The target is the phosphatase NudJ from Gammaproteobacteria.

Target sequence: MVTPDNWHPHVTVAALVERDGQFLLVEEWSRGRRVFNQPAGHVEPCETLIEACRRETLEETGWRVEPTAVLAVQRWHRPYSQHTYFRTVLIAEALEEKANAELDSDIIQAHWMSYDDIIRARASLRSPLVESTVATYLDGQCYPLSLLQDWG

Starting binder sequence: MSLERLSRMYPWEVKQEVARALRTYSAEELIANLRRLLREVGASYDDYPNVKHAIKLFDRHQREKAAQ

The two are predicted to dock like this:
């Protein structure tokens, strides 16, 4: 039986990237079906949240991005599991698509999707957080990057 | 490398385990094996986030190797 003596929360980031009314999403395989999500993943040792956001977005979409604001910090606890996630969602500007990028192997491709596209794809979203995160952005929520302080 | 063993590791231990596995097996073989294990139990990365982390490290290894 696994004990929780080594339990820890999962510290993750996600990128909210908007360009001309369209949002950068990734299509990936999950449980034998294709789903859509924001670029997202775990913060790695010695990374800042901003660094993790740039890295994940590049690895999953091939886009270089620059975080400009914080959208939200979201707590998600997976029902009937020991897994709790703290997701920091950063608003980021798309700078350029890297030529000949090799994406993470689970990624089918990246998409620029309007909010209407996302709603139409609701049954294929990885989680309700994908849609709610875009809705929160569209409501105007943002916080300055100075909310995030790097002491090291 | 099993799903349960990875699940009990801290992130830095996952990185060490990945490095150890790559001394013997290719990243491609290791990724395929982890995906097979997930399919066998009907699980996703939400059930096994350390497996997702390991696969990202294997993907990174392959990208670095291809760039040489």
């Amino acid at each position: 039986m696994v004990t929780p003596d080594n339990w820890h929360p999962h510290v993750t980031v996600a990128a909210l990237v908007e360009r001309d009314g369209q949002f950068l999403l990734v299509e990936e395989w999950s449980r034998g079906r294709r789903v859509f999500n924001q670029p997202a993943g775990h913060v790695e040792p010695c990374e800042t949240l901003i660094e993790a956001c740039r890295r994940e977005t590049l690895e999953e979409t091939g886009w270089r991005v620059e975080p400009t604001a914080v959208l939200a910090v979201q707590r998600w606890h997976r029902p009937y599991s020991q897994h709790t996630y703290f997701r920091t969602v950063l608003i980021a500007e798309a700078l350029e698509e890297k030529a000949n990028a090799e994406l993470d192997s689970d990624i089918i491709q990246a998409h620029w999707m309007s909010y209407d596209d996302i709603i139409r794809a609701r049954a294929s979203l990885r989680s309700p957080l994908v849609e709610s995160t875009v809705a929160t952005y569209l409501d105007g929520q943002c916080y300055p990057l100075s909310l995030l302080q790097d002491w090291g | 490398m099993s799903l349960e063993r990875l699940s009990r590791m801290y992130p830095w231990e996952v990185k060490q385990e990945v490095a150890r596995a790559l001394r013997t097996y290719s990243a491609e073989e290791l990724i395929a094996n982890l995906r097979r294990l997930l399919r066998e139990v009907g699980a996703s990365y939400d059930d096994y986030p350390n497996v997702k982390h390991a696969i990202k490290l294997f993907d990174r290894h392959q990208r670095e190797k291809a760039a040489q």

All structures and binding outcomes described here are computed predictions, not measurements.

## Candidate 1

The starting binder, which serves as the initial reference, receives p.Asp46Trp. Its loop residue Asp46 lies against target Arg78 and forms a salt bridge with target Arg126. In the predictions, the mutation appears to be neutral, and it is not kept. The tryptophan rests on target Trp76, Arg78, Tyr85 and Arg126, so added packing may roughly repay the lost charge pair.

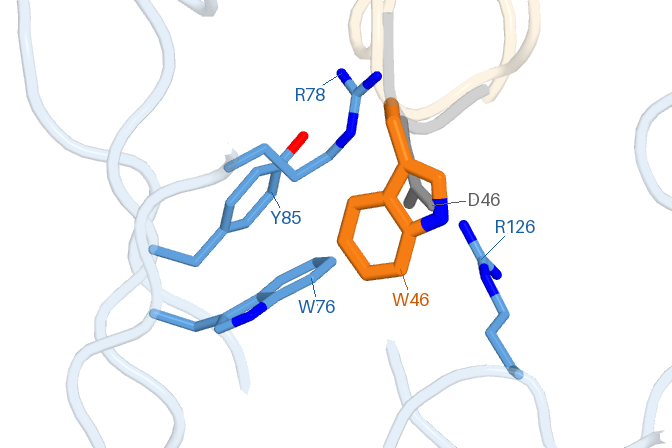
The p.Asp46Trp site with target Trp76, Arg78, Tyr85 and Arg126, showing the old side chain in gray, the new one in orange and target residues in blue. Each close-up shows one of several predicted models, with close polar atoms joined by dashes; a bond that most other predictions lack is treated as absent in the text.

## Candidate 2

The mutations are p.Met9Leu/p.Tyr45His/p.His53Thr/p.Arg63Lys. Binder Met9 grazes target His8, Tyr45 hydrogen-bonds to target Asp106, and His53 leans on target Glu44. Binder Arg63 pairs with target Glu59 and Asp104 and bonds to the backbone of target Glu102. Taken together, the mutations appear to disfavor predicted binding and are discarded. No reliable pose emerges. Lysine may not reproduce arginine's spread of hydrogen bonds, but no single change can be blamed.

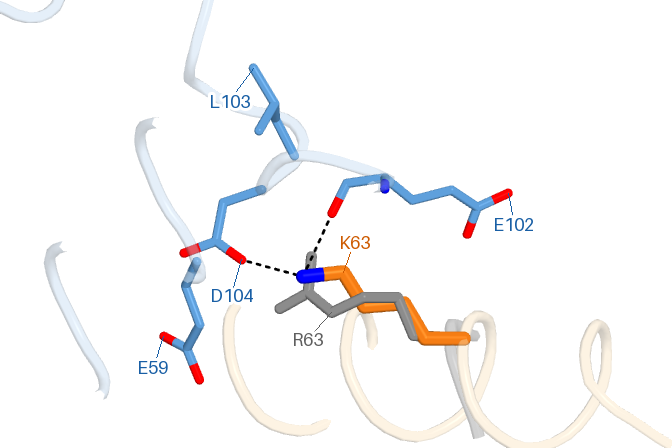
The p.Arg63Lys site with target Glu59, Glu102, Leu103 and Asp104.

## Candidate 3

In helix 1, p.Arg8Lys replaces a binder residue that only brushes target Asn6. Engineered into the reference, the mutation is predicted to preserve binding, and the reference stands. Lys8 makes a backbone hydrogen bond to target Asn6, a peripheral contact that seems to add little.

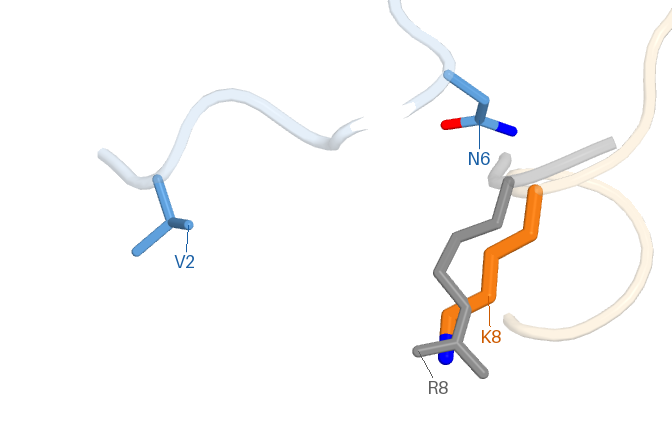
The p.Arg8Lys site with target Val2 and Asn6.

## Candidate 4

The mutation p.Arg35Lys lies in helix 3, where binder Arg35 hydrogen-bonds to target Ser105 and pairs with target Asp106. With p.Arg35Lys, predicted binding holds steady, and the change is not adopted. Lysine keeps the packing and backbone bond at target Ser105 but loses the side-chain bond and the salt bridge. Hydrogen bonds from binder Ser44 and Tyr45 also lapse, suggesting that these polar contacts are dispensable.

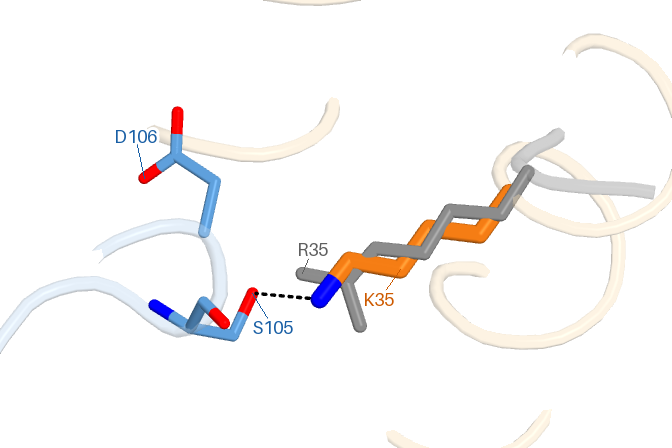
The p.Arg35Lys site with target Ser105 and Asp106.

## Candidate 5

Here p.Arg60Asp reverses a charge on helix 4. Binder Arg60 forms salt bridges with target Glu44 and Glu59, close to target Arg55. The variant's predicted engagement with the target likely fades, and it is set aside. The binder cannot be placed with confidence. Aspartate presumably turns attraction to the glutamates into repulsion, outweighing any benefit from the nearby arginine.

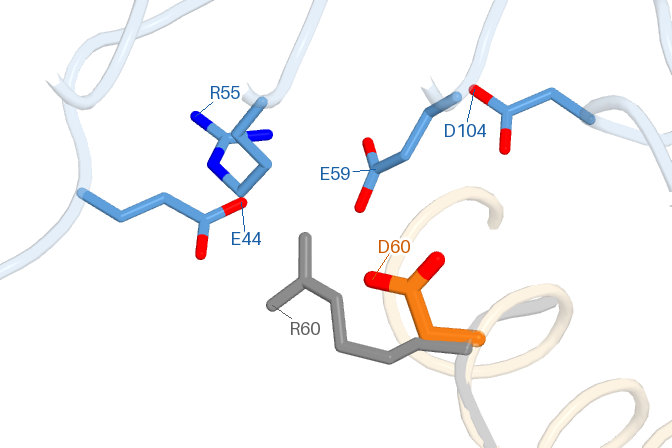
The p.Arg60Asp variant overlaid on the reference pose, with target Glu44, Arg55, Glu59 and Asp104.

## Candidate 6

Also on helix 4, p.His53Tyr alters a binder residue that rests against target Glu44. If it is engineered into this binder, the target is predicted to find it a tighter partner, and this candidate becomes the reference. Tyr53 covers target Pro45 as well as Glu44, and the pose shifts. Binder Pro11 now meets target Pro45, while binder Asp46 takes over from Asp47 the salt bridge to target Arg78 and the backbone bond to target His83. Aromatic rings pack well against proline, which, together with the reseating, may explain the gain.

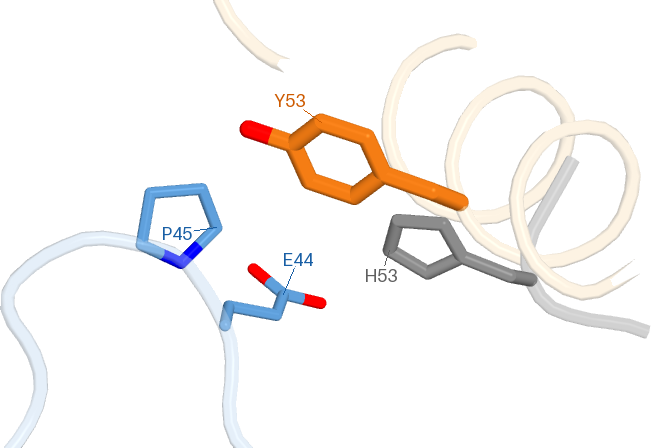
The p.His53Tyr site with target Glu44 and Pro45.

## Candidate 7

This candidate carries p.Asp47Glu/p.Pro49Phe/p.Lys56Asp. Binder Asp47 pairs with target Arg31 and bonds to target His83, and Pro49 lightly touches target His10 and His42. Binder Lys56 forms salt bridges with target Glu56, Glu59, Glu60 and Asp104. The combination appears to compromise predicted binding severely and is dropped. It yields no dependable pose. Placing a carboxylate in so acidic a cluster is a plausible cause, although the other mutations may contribute.

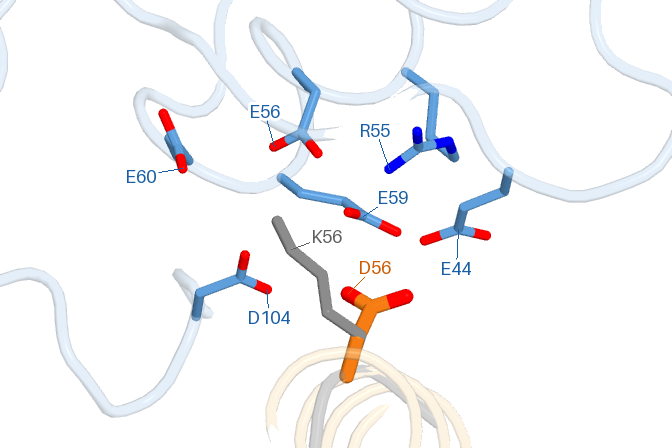
The p.Lys56Asp site overlaid on the reference pose, with target Glu44, Arg55, Glu56, Glu59, Glu60 and Asp104.

## Candidate 8

The set is p.Arg35Lys/p.Ser44Asp/p.Asp46Trp/p.Ala66His. Binder Arg35 holds target Ser105 and Asp106, Ser44 hydrogen-bonds to target Arg31, and Ala66 skims target Glu102. Binder Asp46 pairs with target Arg78 and Arg126 and bonds to target His10, His83 and Tyr85. As a group, the mutations appear to favor predicted binding strongly, and all enter the reference.

Trp46 now nestles among target Thr12, Ala40, Gly41, His42, Tyr85 and Arg126, a largely different seat from that in candidate 1. Binder Asp44 pairs with target Arg126 and Asp47 regains target Arg78, so neighbors supply the salt bridges that position 46 gives up. Binder His66 hydrogen-bonds to target Glu102, and Lys35 stays on target Ser105. Since p.Asp46Trp and p.Arg35Lys are each neutral in the starting binder, the gain may reflect the other mutations, their cooperation with the tryptophan, or the pose that accompanies Tyr53.

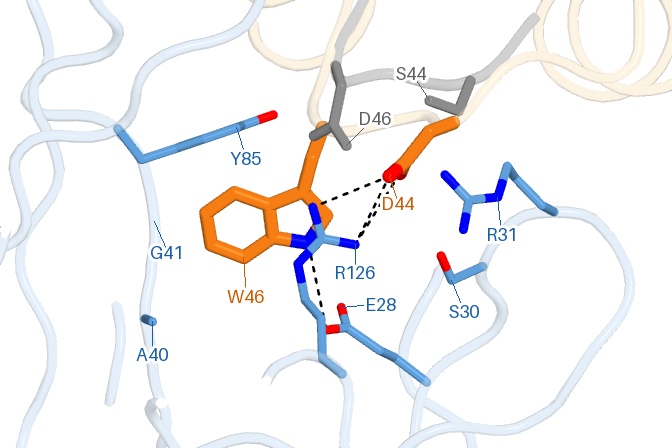
The p.Asp46Trp and p.Ser44Asp sites with target Glu28, Ser30, Arg31, Ala40, Gly41, Tyr85 and Arg126.

## Candidate 9

In helix 3, p.Leu37Lys changes a binder residue with no stable target contact. Introduced into the reference, it is expected to preserve binding and is not retained. The lysine also stays clear of the target, which probably explains the tolerance. A salt bridge between binder Arg8 and target Asp5 disappears at no evident cost.

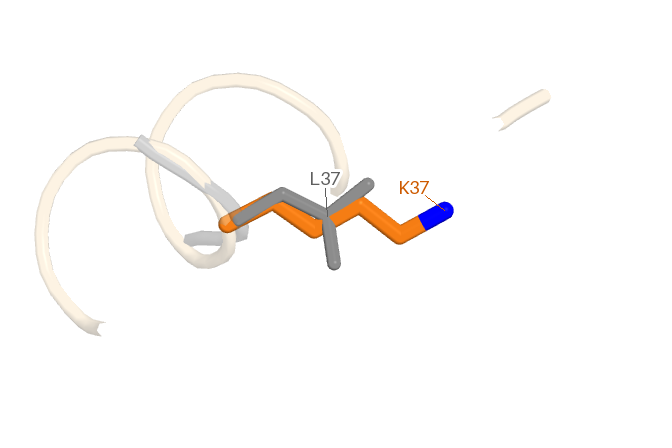
The p.Leu37Lys site, with no target residue near enough to be drawn.

## Candidate 10

The mutations are p.Ala43Tyr/p.Pro49Gln/p.Tyr53Phe. Binder Ala43 grazes target Arg31, Pro49 sits against target His10 and His42, and Tyr53 covers target Glu44 and Pro45. With these changes, predicted binding weakens sharply, and the reference stands. Phe53 keeps its packing partners and Tyr43 gains a backbone bond to target Arg31, but Gln49 loses target His10. Binder Asp44 also parts from target Arg126, and Trp46 from target Thr12. Removing the rigid proline may unsettle the adjacent loop, though the added bulk and lost hydroxyl are not tested separately.

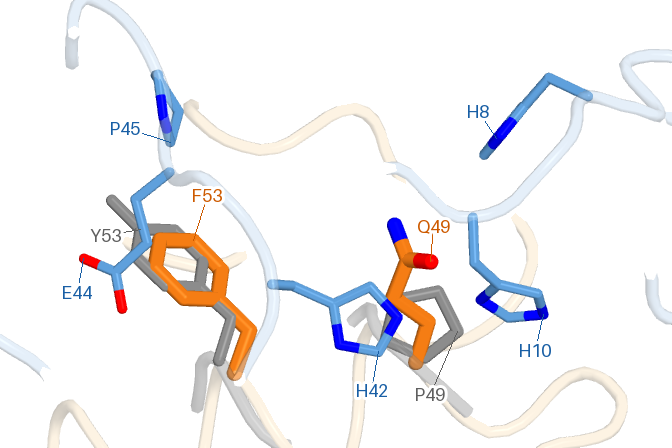
The p.Pro49Gln and p.Tyr53Phe sites with target His8, His10, His42, Glu44 and Pro45.

## Candidate 11

This candidate combines p.Tyr10Asp/p.Ala19Glu/p.Tyr45Pro. Binder Tyr10 and Ala19 make no lasting target contact, while loop residue Tyr45 leans on target Asp106. The variant's predicted engagement likely intensifies, and it becomes the reference. None of the new residues touches the target consistently, and binder Arg8 and Lys52 lose bonds to target Asp5 and His42, respectively, so the contacts do not explain the gain. Proline might stiffen the loop that carries Trp46, but its effect is not isolated.

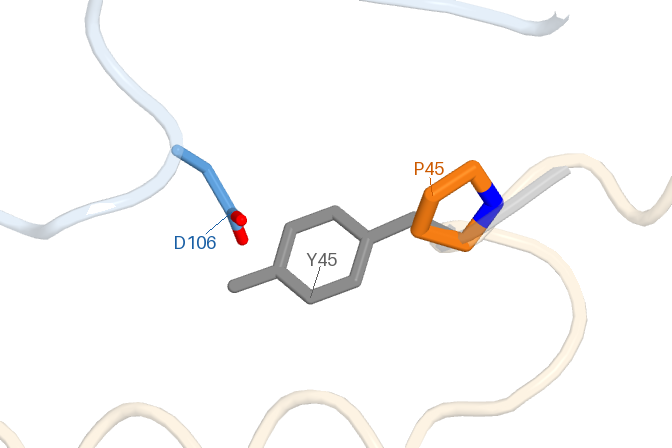
The p.Tyr45Pro site with target Asp106.

## Candidate 12

The loop mutation p.Gly42Tyr enlarges a binder residue that just reaches target Arg31. If it is engineered into this binder, the target is expected to find it an unchanged partner, and the glycine is kept. Tyr42 lies against target Arg31 and bonds to it through the backbone. Contact with such a flexible loop side chain may be worth little.

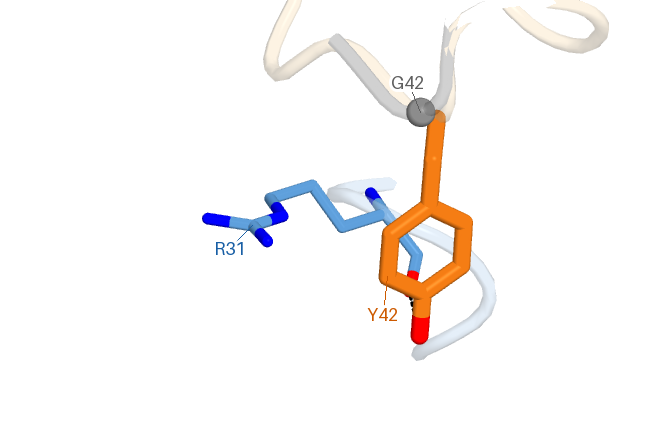
The p.Gly42Tyr site with target Arg31.

## Candidate 13

The set is p.Ile31Pro/p.Tyr53Trp/p.Arg60Gly. Binder Ile31 brushes target Ser105, Tyr53 rests on target Glu44 and Pro45, and Arg60 pairs with target Glu44 and Glu59. In the predictions, these mutations appear to compromise binding heavily, and none is kept. The pose becomes uncertain. Proline and glycine both tend to destabilize helices, and glycine cannot form the salt bridges, so the result says little about tryptophan at position 53.

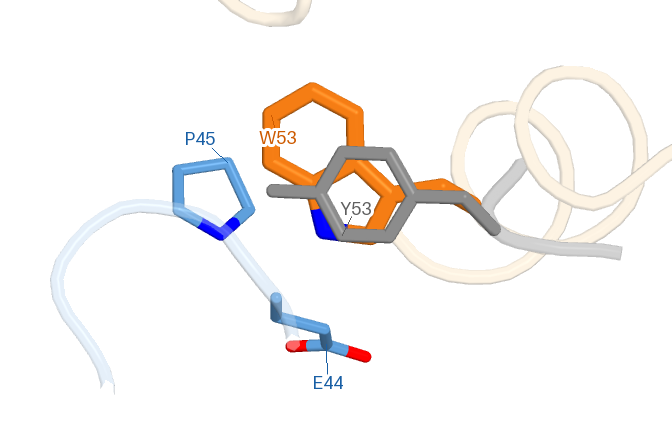
The p.Tyr53Trp site with target Glu44 and Pro45.

## Candidate 14

The mutations are p.Pro11Leu/p.Trp46Leu/p.Tyr48Phe/p.Arg60Lys. Binder Pro11 touches target Pro45, Tyr48 has no regular target partner, and Arg60 pairs with target Glu44 and Glu59. Binder Trp46 fills its site beside target His42 and Tyr85 and hydrogen-bonds to target Glu28. Taken together, the changes appear to disfavor predicted binding greatly and are discarded. No trustworthy pose results. Leucine lacks the indole's broad face and hydrogen-bond donor, a likely cost that cannot be separated from the other changes.

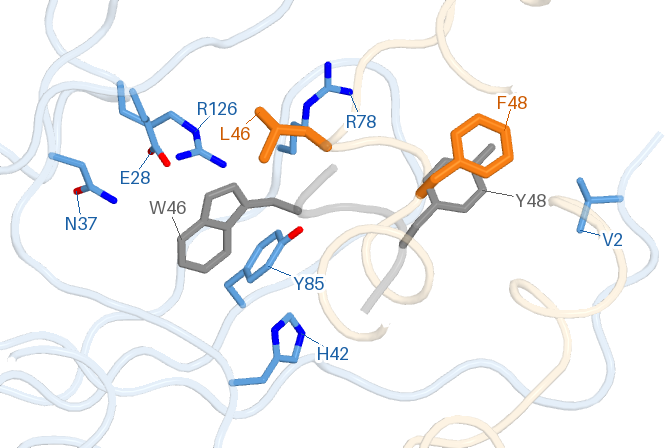
The p.Trp46Leu and p.Tyr48Phe sites with target Glu28, Asn37, His42, Arg78, Tyr85 and Arg126.

## Candidate 15

The mutation p.Tyr53Lys replaces the binder ring lying over target Glu44 and Pro45. Engineered into the reference, it is predicted to loosen binding greatly and is not adopted. Lys53 forms a salt bridge with target Glu44 but gives up the packing on both residues. This single change suggests that ring packing matters more here than complementary charge.

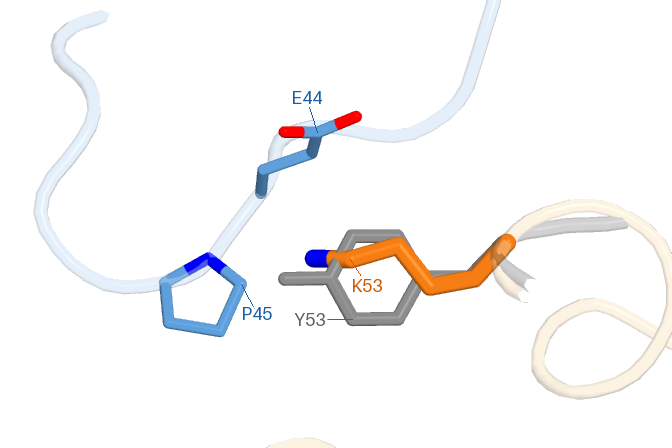
The p.Tyr53Lys site with target Glu44 and Pro45.

## Candidate 16

On helix 4, p.Ile55Phe alters a binder residue in faint contact with target Ser105 and Asp106. With p.Ile55Phe, predicted binding weakens, and isoleucine stays. The phenylalanine only grazes target Ser105. Binder Lys56 gains packing on target Asp104, but Lys35 no longer rests on target Ser105. The larger ring may crowd this edge of the interface.

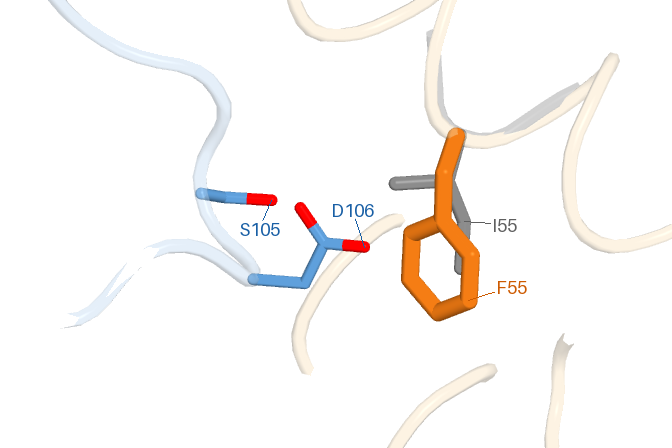
The p.Ile55Phe site with target Ser105 and Asp106.

## Candidate 17

This candidate carries p.Glu4Arg/p.Tyr48Ala/p.Pro49Val/p.Tyr53Val. Binder Glu4 and Tyr48 lack stable target contacts, Pro49 meets target His10 and His42, and Tyr53 covers target Glu44 and Pro45. The variant's predicted engagement likely fades substantially, and it is set aside. Val49 retains only target His42, Val53 loses steady contact altogether, and binder Pro11 leaves target Pro45. Uncovering that proline fits candidate 15, although the other changes may share responsibility.

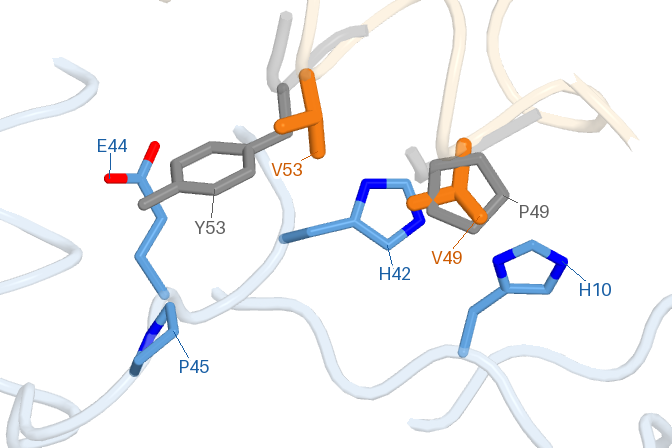
The p.Pro49Val and p.Tyr53Val sites with target His10, His42, Glu44 and Pro45.

## Candidate 18

Here p.Glu4Arg is tested alone, at a helix 1 position with no persistent target contact. If it is engineered into this binder, the target is predicted to find it an unchanged partner, and the reference stands. Arg4 likewise makes no steady contact, suggesting that the loss in candidate 17 arises from the other mutations.

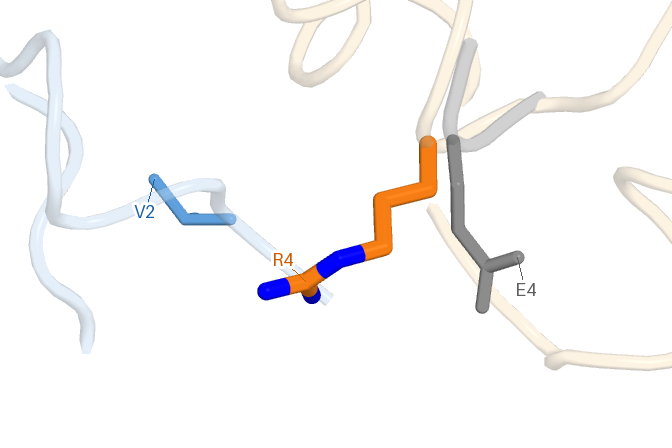
The p.Glu4Arg site with target Val2.

## The resulting design and the target's preferences

The best design is candidate 11, which carries p.Tyr10Asp/p.Ala19Glu/p.Arg35Lys/p.Ser44Asp/p.Tyr45Pro/p.Asp46Trp/p.His53Tyr/p.Ala66His. It is predicted to bind far better than the starting binder, with a confidently modelled interface.

Final binder sequence: MSLERLSRMDPWEVKQEVERALRTYSAEELIANLKRLLREVGADPWDYPNVKYAIKLFDRHQREKHAQ

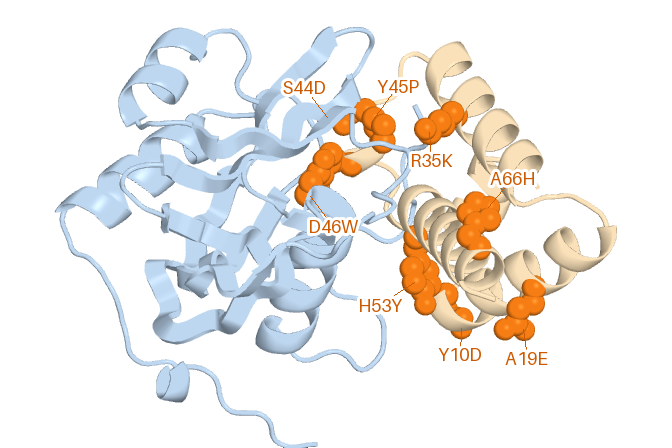
The whole final complex, with the target in pale blue, the binder in pale orange and side chains that differ from the start as orange spheres.

The predictions favor basic residues on helix 4 facing the target's acidic patch of Glu44, Glu56, Glu59, Glu60 and Asp104. Binder Lys56, Arg60 and Arg63 serve this role, with the most direct evidence for Arg60. Beside them, binder Lys35 and Asp59 hydrogen-bond to target Ser105, and His66 to target Glu102. Position 35 tolerates arginine or lysine.

They also favor tyrosine at binder position 53, covering target Glu44 and Pro45 with support from binder Pro11. Tryptophan suits position 46, among target Thr12, Ala40, Gly41, His42 and Tyr85, when flanked by binder Asp44 and Asp47 pairing with target Arg126 and Arg78, although its benefit appears only in combination. Binder Pro49 rests on target His10 and His42, and every candidate replacing it fares worse, always alongside other mutations.

The predictions argue against acidic residues facing the acidic patch, trading the ring at position 53 for a charge, and phenylalanine at position 55. Single changes at binder positions 4, 8, 37 and 42 bring no predicted gain, even when they add a contact.